# Designing a minibinder for an SRPBCC family protein

The target is an SRPBCC family protein.

Target sequence: MTDNEFTIVIDTNAPVVSSGKILISASPEKVLAILKDIPKWQDWRADIEYVKLIEQADNSVGTGTRFEWKANGLKYQSKIHTSSNHSFGWTGKTIGAFAIHNWSVDPNGQRTEVKVSESLSGFAINLMRRKMNRELPDLINKDLMELKYRCEK

Starting minibinder sequence: QFSPEQRRKLMKRFRRLVRRFLAESDDDDGEDEAELEARIERNGERGLEQDPEEFLQFMRFLEEQLQ

Predicted structure:
């Protein structure tokens, strides 16, 4: 998998950058379908208070779809920049911070290898650089584990 | 739009809030006091210059976390 699969690539110069991967016992198609079903994220991602699509009457999700969500007391404005048979990526904006989230899936025998990369920038991130660099890998791993659990049920 | 005096007062409050917030984090990894203070000042000034409304929202967020 390469960065040219994403319309917006991870900002490797950002103060906080992290990635992770996991093997999931489900098809790549099932894994992506669950990940892409943004209105249902609240059902399996414990930190999400709510999520809603912005001005989408048919509840469709694809490149350019905007959504709002709240997690850990912070509201995020997000937009999907990549949605394909292998990849799903979005940006997130909150108070003093900008995030790029890039997810990909690849077959790995009978399982699916899921990779995620995230970069965080902005003045608030620069201030909290030590805390975020310590915490982001665990948050990514938690997201991966929650996806795995949801997919394997 | 802040006057110089308003900016000075906001930056003083900002520094106090951020120092308190970071102190309540278990965040004890080797950055010396001078480096921390410089980072706080630089990013506070950048935030206030770039978007004063967002800067004030960030200060309010920090206050809420500390209550």
């Amino acid at each position: 998998m390469t960065d040219n699969e994403f319309t917006i690539v991870i900002d490797t110069n950002a103060p906080v950058v992290s990635s992770g991967k996991i093997l999931i016992s489900a098809s790549p198609e099932k894994v992506l379908a669950i990940l892409k079903d943004i209105p249902k994220w609240q059902d399996w991602r414990a930190d999400i208070e709510y999520v809603k699509l912005i001005e989408q009457a048919d509840n469709s999700v694809g490149t350019g779809t905007r959504f709002e969500w709240k997690a850990n007391g912070l509201k995020y404005q997000s937009k999907i920049h990549t949605s394909s048979n292998h990849s799903f990526g979005w940006t997130g904006k909150t108070i003093g911070a900008f995030a790029i989230h890039n997810w990909s899936v690849d077959p790995n025998g009978q399982r699916t290898e899921v990779k995620v990369s995230e970069s965080l920038s902005g003045f608030a991130i620069n201030l909290m650089r030590r805390k975020m660099n310590r915490e982001l890998p665990d948050l990514i791993n938690k997201d991966l584990m929650e996806l795995k659990y949801r997919c394997e049920k | 739009q802040f006057s110089p005096e308003q900016r000075r007062k906001l930056m003083k409050r900002f520094r106090r809030l951020v120092r308190r917030f970071l102190a309540e984090s278990d965040d004890d990894d080797g950055e010396d006091e001078a480096e921390l203070e410089a980072r706080i000042e630089r990013n506070g000034e950048r935030g206030l210059e770039q978007d004063p409304e967002e800067f004030l929202q960030f200060m309010r967020f920090l206050e809420e976390q500390l209550q």

Every structure here, and every gain, loss or lack of change in binding, is computed rather than measured.

## Design 1

Problem: The starting minibinder serves as the parent sequence, the best design so far. What happens with the replacements F21Q in its first helix and F58M in its third?

Solution: Predicted binding is far weaker. In the parent, binder F21 rests on target M128, while F58 sits against target I95, F123, A124 and L127. The variant cannot be placed reliably, so its contacts are unknown. Removing two aromatic rings from this nonpolar surface may be the cause.

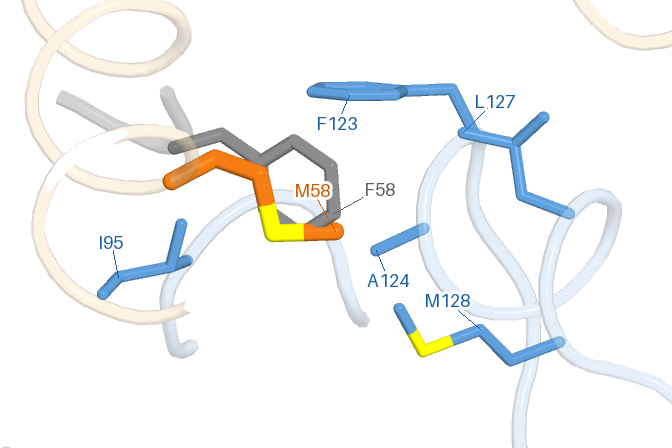
F58M near target I95, F123, A124, L127 and M128, with the old side chain gray, the new one orange and target residues blue. These views use one predicted model apiece and draw its polar contacts as dashes; the description keeps to bonds found in a majority of the models.

## Design 2

Problem: How does F58M fare when paired with F14K in the binder's first helix?

Solution: Again, predicted binding is much weaker, with no dependable model of the complex. Binder F14 normally leans on target L127, a greasy partner that probably suits a charged lysine poorly. F58M is common to both designs so far, but neither tests it alone.

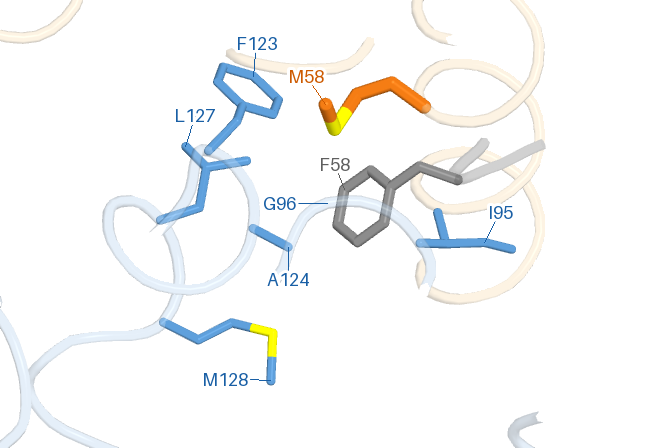
F58M beside target I95, F123, A124 and L127.

## Design 3

Problem: What comes of swapping acidic residues, with D29E in a binder loop and E54D in the third helix?

Solution: Predicted binding is stronger, and both replacements enter the parent sequence. The shorter D54 keeps the salt bridge to target K93, the packing on I95 and the hydrogen bond to the G96 backbone, though it stops packing on G96. Binder E29 grazes target R130, where D29 had no lasting contact. Meanwhile, binder E31 and I40 lose their packing on target R130 and L127, respectively. These contacts do not clearly explain the gain.

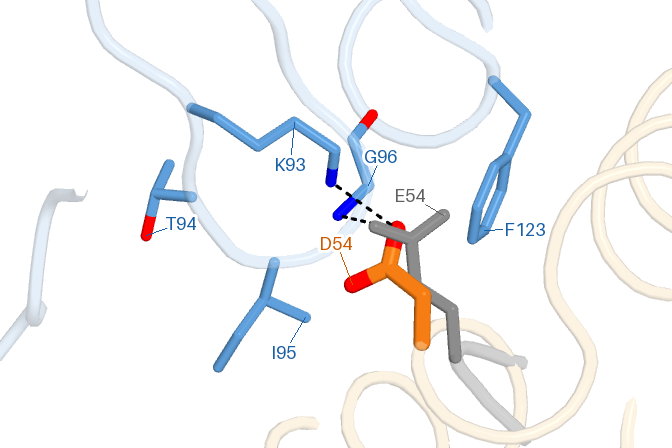
E54D with target K93, I95 and G96.

## Design 4

Problem: What is the effect of F21M together with D27N in the binder's loop and I40T in its second helix?

Solution: The result is far weaker predicted binding. The binder shifts, with M21 touching target L127 as well as M128, and T40 meeting F123. Binder D27 lay against target R130 and K131 and hydrogen-bonded to the K131 backbone, but N27 holds no steady contact. Binder F14 also leaves target L127. An acid may suit position 27 because its partners are basic, although three simultaneous changes leave this uncertain.

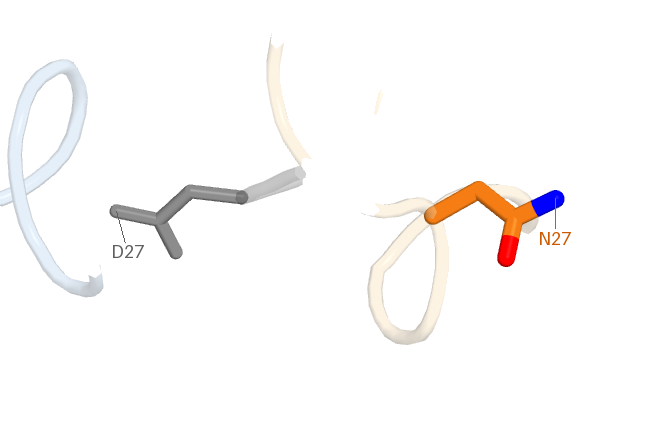
D27N, with the old binder overlaid on the new pose and no target residue near enough to draw.

## Design 5

Problem: Where does one replacement in each binder helix, S25T, I40F and Q57M, lead?

Solution: It leads to much weaker predicted binding. Binder T25 loses serine's light touch on target K131 and R134. F40 packs on target L127, which isoleucine only brushed, and M57 lies on I95 as glutamine did. Such modest changes do not account for so large a drop.

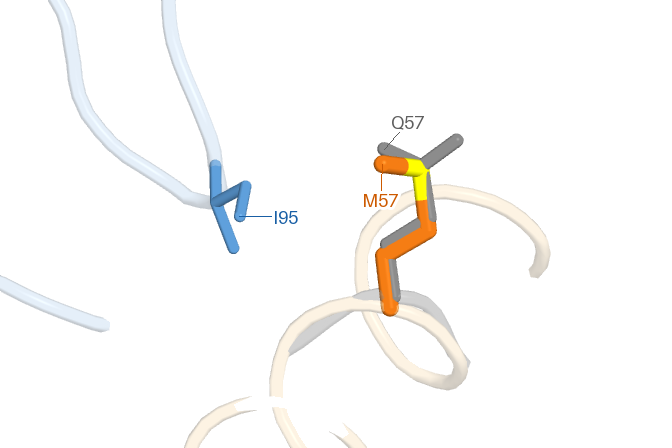
Q57M next to target I95.

## Design 6

Problem: What if two rings in the binder's third helix become aliphatic, through F58L and F61I?

Solution: Predicted binding is about the same, so the parent stays. Of the partners F58 had, L58 keeps only target F123. Binder F61 packed on target L74 and I95, whereas I61 merely skims I95. Binder D54 adds packing on target G96 and F123, perhaps compensating. Neither ring appears essential.

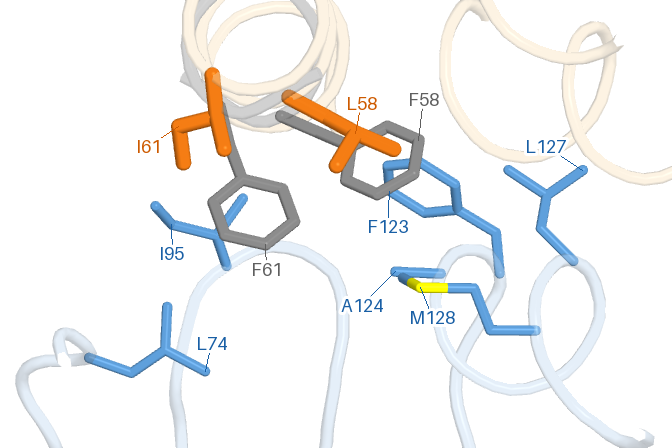
F58L and F61I among target L74, I95, F123, A124 and L127.

## Design 7

Problem: How does F58L do alongside V18A in the binder's first helix and E45R in its second?

Solution: This combination gives stronger predicted binding, and all three replacements join the parent sequence. Binder A18 still touches target L127, L58 sits on I95, F123 and A124 but not L127, and position 45 makes no steady contact before or after.

Elsewhere, binder L22 now packs on target L127, the S25 backbone hydrogen-bonds to R134, and D27 bonds to the R130 backbone, while binder N43 loses its hydrogen bond to target N126. Smaller side chains may let the target helix settle closer, but no single replacement can be credited.

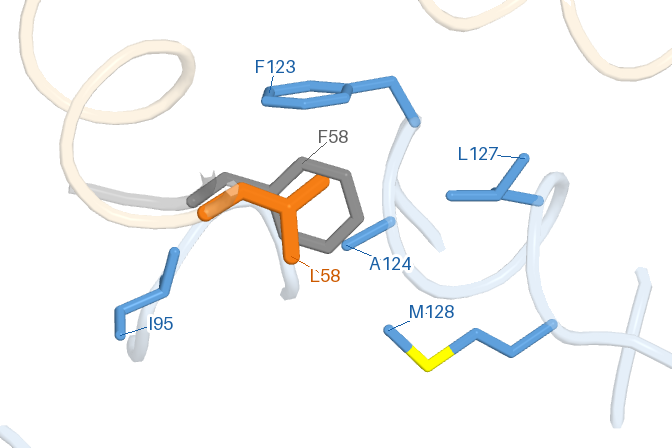
F58L with target I95, F123, A124 and L127.

## Design 8

Problem: What follows from F21M and L22H in the binder's first helix, plus D27S in the loop?

Solution: Predicted binding becomes far weaker. The binder adopts a different pose, in which M21 touches target L127 and M128 rather than M128 and K131. H22 gives up leucine's packing on target L127 and M128, and S27 loses aspartate's contacts, including its bonds to the R130 and K131 backbone. As in design 4, replacing F21 and D27 together moves the binder, suggesting that at least one anchors it.

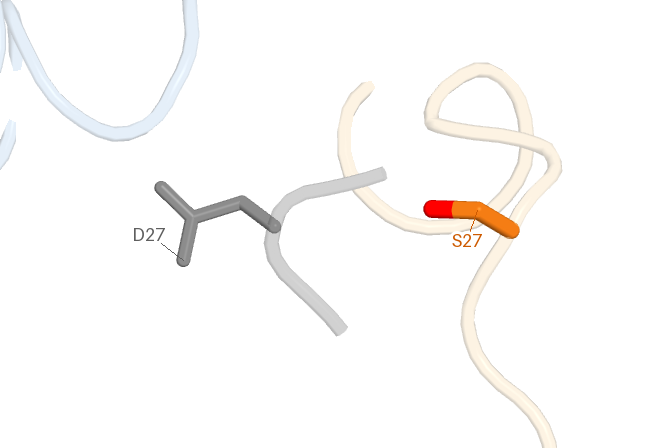
D27S, with the old binder superimposed on the new pose and no target residue within drawing range.

## Design 9

Problem: How does the binder respond to L22V in its first helix and R46S in its second?

Solution: Its predicted binding is much weaker. V22 no longer reaches target L127 and M128, and S46 loses arginine's packing on target F123. A new salt bridge from binder D28 to target R130 does not make up the difference. Both side chains are probably too short for these nonpolar partners.

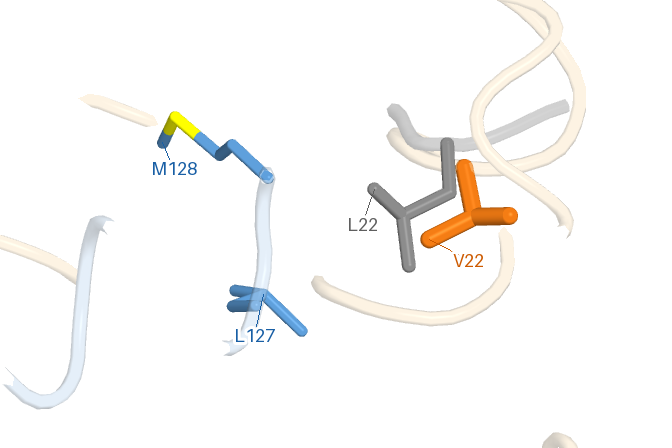
L22V beside target L127 and M128.

## Design 10

Problem: What do F21Y, the loop replacement E29G and the third-helix replacement F55D do together?

Solution: They make predicted binding far weaker, and no trustworthy pose emerges. In the parent, binder F21 lies on target M128 and K131, the E29 backbone bonds to R130, and F55 brushes F123. An added hydroxyl, a looser loop or a charge near a nonpolar ring could each be responsible.

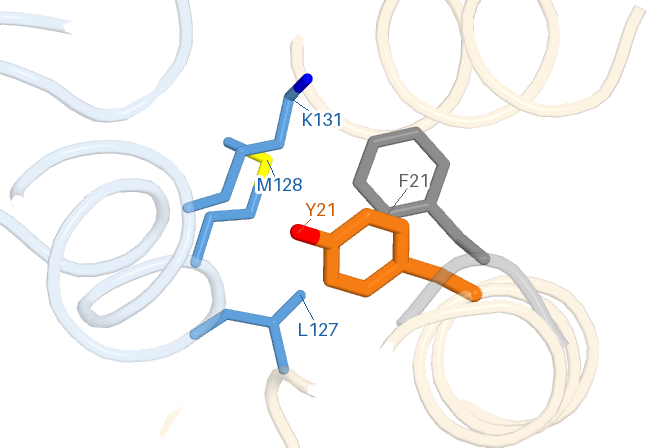
F21Y near target L127, M128 and K131.

## Design 11

Problem: What happens when S25E and F61R add charges to the binder's first and third helices?

Solution: Predicted binding hardly changes, and the parent is retained. E25 only grazes target K131 and lacks the backbone hydrogen bond that S25 made to R134. R61 keeps the packing on target L74, adds I95 and bonds to the G73 backbone. Arginine's long carbon chain can plausibly stand in for the ring.

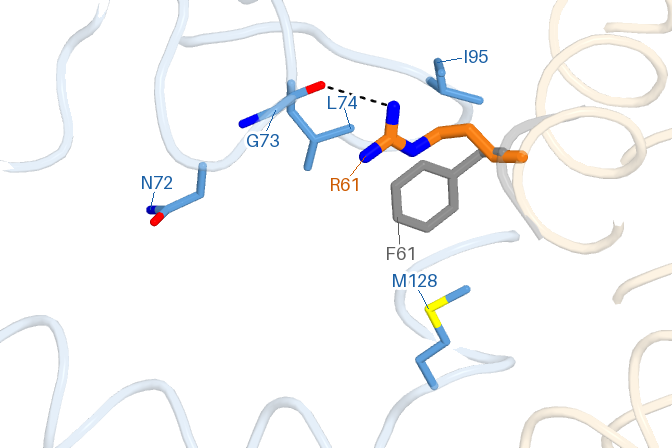
F61R with target G73, L74 and I95.

## Design 12

Problem: How do N43D in the binder's second helix, D51L in the following loop and Q57K in the third helix perform?

Solution: Predicted binding is weaker. D43 stays on target N126 and L127 and gains a hydrogen bond to the L127 backbone, but loses asparagine's packing on F123. L51 packs on target F123, where aspartate only brushed F123 and K93, and K57 remains on I95. Binder L58 loses target A124. A charge at position 43 may be costly beside nonpolar residues, though it is not tested alone.

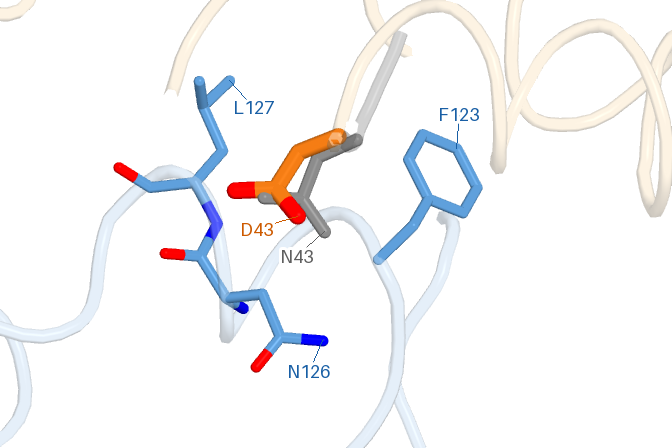
N43D against target F123, N126 and L127.

## Design 13

Problem: What is the outcome of S25E with K9R, also in the binder's first helix?

Solution: Predicted binding stays essentially level. Neither residue at position 9 holds a target contact. E25 skims target R130, K131 and R134 in place of serine's firmer contacts, and binder A18, F21 and D27 each lose some packing. Nearby opposite charges evidently do not guarantee a salt bridge.

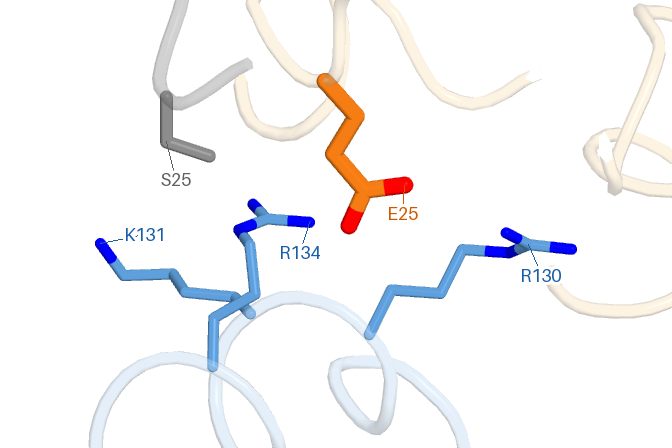
S25E near target R130, K131 and R134, with the old binder overlaid on the new pose.

## Design 14

Problem: And what of F61R with R7K, near the start of the binder's first helix?

Solution: There is no appreciable change in predicted binding. Position 7 has no steady target contact either way, so this nearly isolates F61R. R61 again adds target I95 and the G73 backbone bond to the L74 contact, showing that extra contacts need not bring a gain.

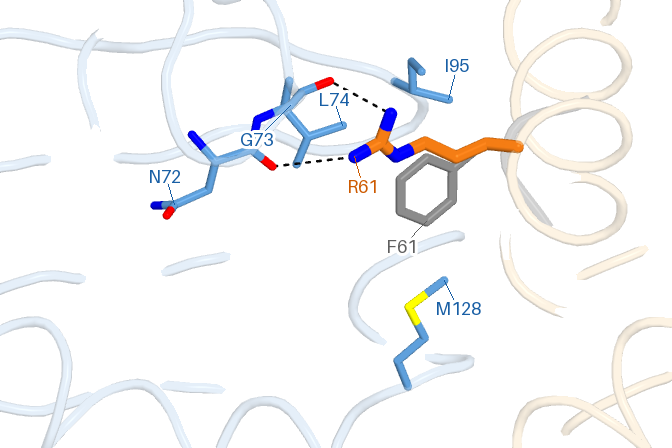
F61R beside target G73, L74 and I95.

## Design 15

Problem: What does S25E do when combined with Q65K, near the end of the binder's third helix?

Solution: The pair leaves predicted binding roughly unchanged. Position 65 engages the target with neither residue. E25 packs on target K131 but loses the bond to R134 and approaches the like-charged target E135. Attraction and repulsion may offset each other here.

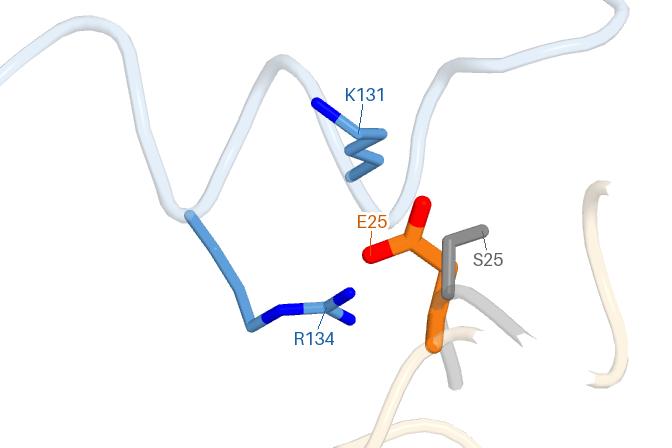
S25E with target K131 and R134.

## Design 16

Problem: How do L22Y, G47V and L58V, one in each binder helix, affect the complex?

Solution: Far weaker binding is predicted, and the binder's placement is uncertain. In the parent, L22 packs on target L127 and M128, G47 grazes F123, and L58 rests on I95, F123 and A124. Added bulk at 22 or 47 could crowd the target, while valine at 58 may fall short.

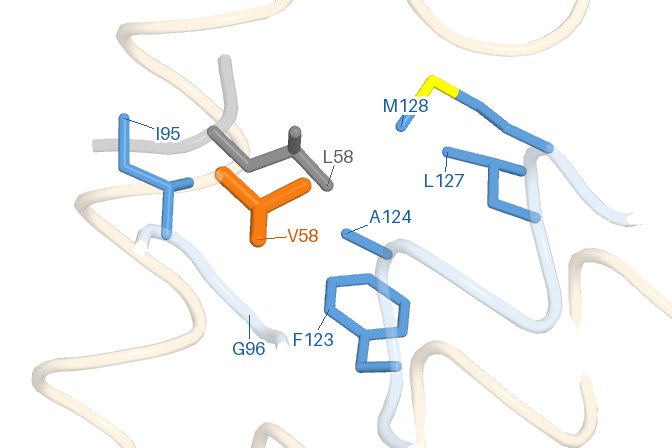
L58V near target I95, F123 and A124.

## Design 17

Problem: What results from F14I and L22I in the binder's first helix, with D51N in a loop?

Solution: Predicted binding is again much weaker. I14 loses phenylalanine's contact with target L127, and I22 only brushes L127 instead of packing on it and M128. Binder A18 loses L127 too, while N51 still just grazes target F123. Isoleucine is as hydrophobic as leucine, so at position 22 shape probably matters.

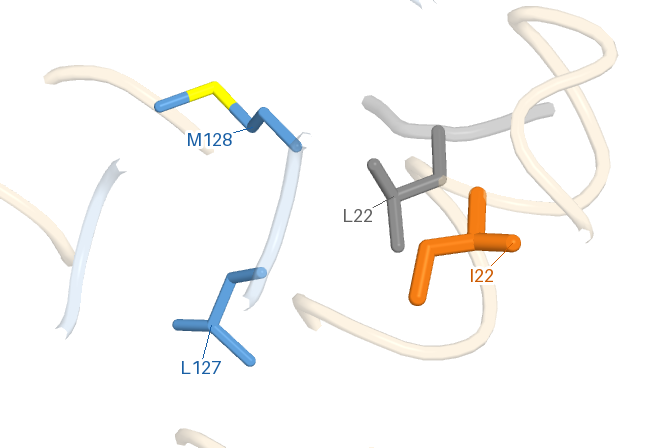
L22I next to target L127 and M128.

## What this target wants

The best sequence is design 7, which carries V18A, D29E, E45R, E54D and F58L. Its predicted binding is far stronger than that of the start, and its interface is modelled with confidence.

Final sequence: QFSPEQRRKLMKRFRRLARRFLAESDDDEGEDEAELEARIERNGRRGLEQDPEDFLQLMRFLEEQLQ

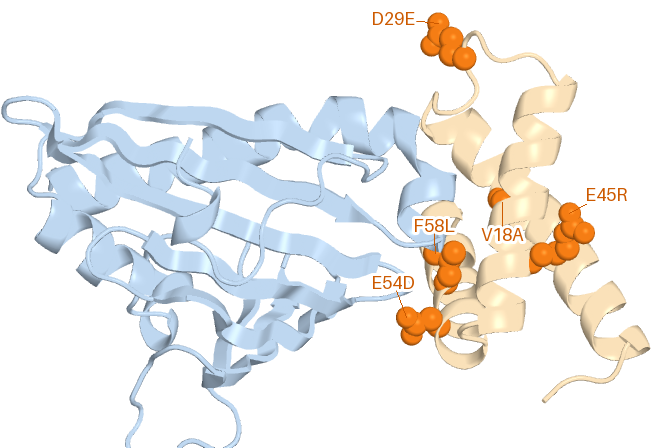
The final complex, with the target pale blue, the binder pale orange and side chains that differ from the start as orange spheres.

The predictions favor nonpolar side chains around target F123, A124, L127 and M128: phenylalanine at binder positions 14 and 21, leucine at 22, leucine or phenylalanine at 58, and room for alanine at 18. Binder N43 and R46 also help cover target F123.

Acids are favored on either side of this patch. Binder D54 pairs with target K93 and bonds to the G96 backbone. In the binder's loop, D27 bonds to the backbone of target R130 and K131, and E31 forms a salt bridge with R130. Positions 25 and 61 are more forgiving, accepting glutamate and arginine, respectively, without a predicted gain.

The predictions argue against replacing binder F14, F21, L22 or D27, or putting methionine or valine at 58. Every design that does so has far weaker predicted binding, although each also carries other replacements, so the individual causes remain inferences.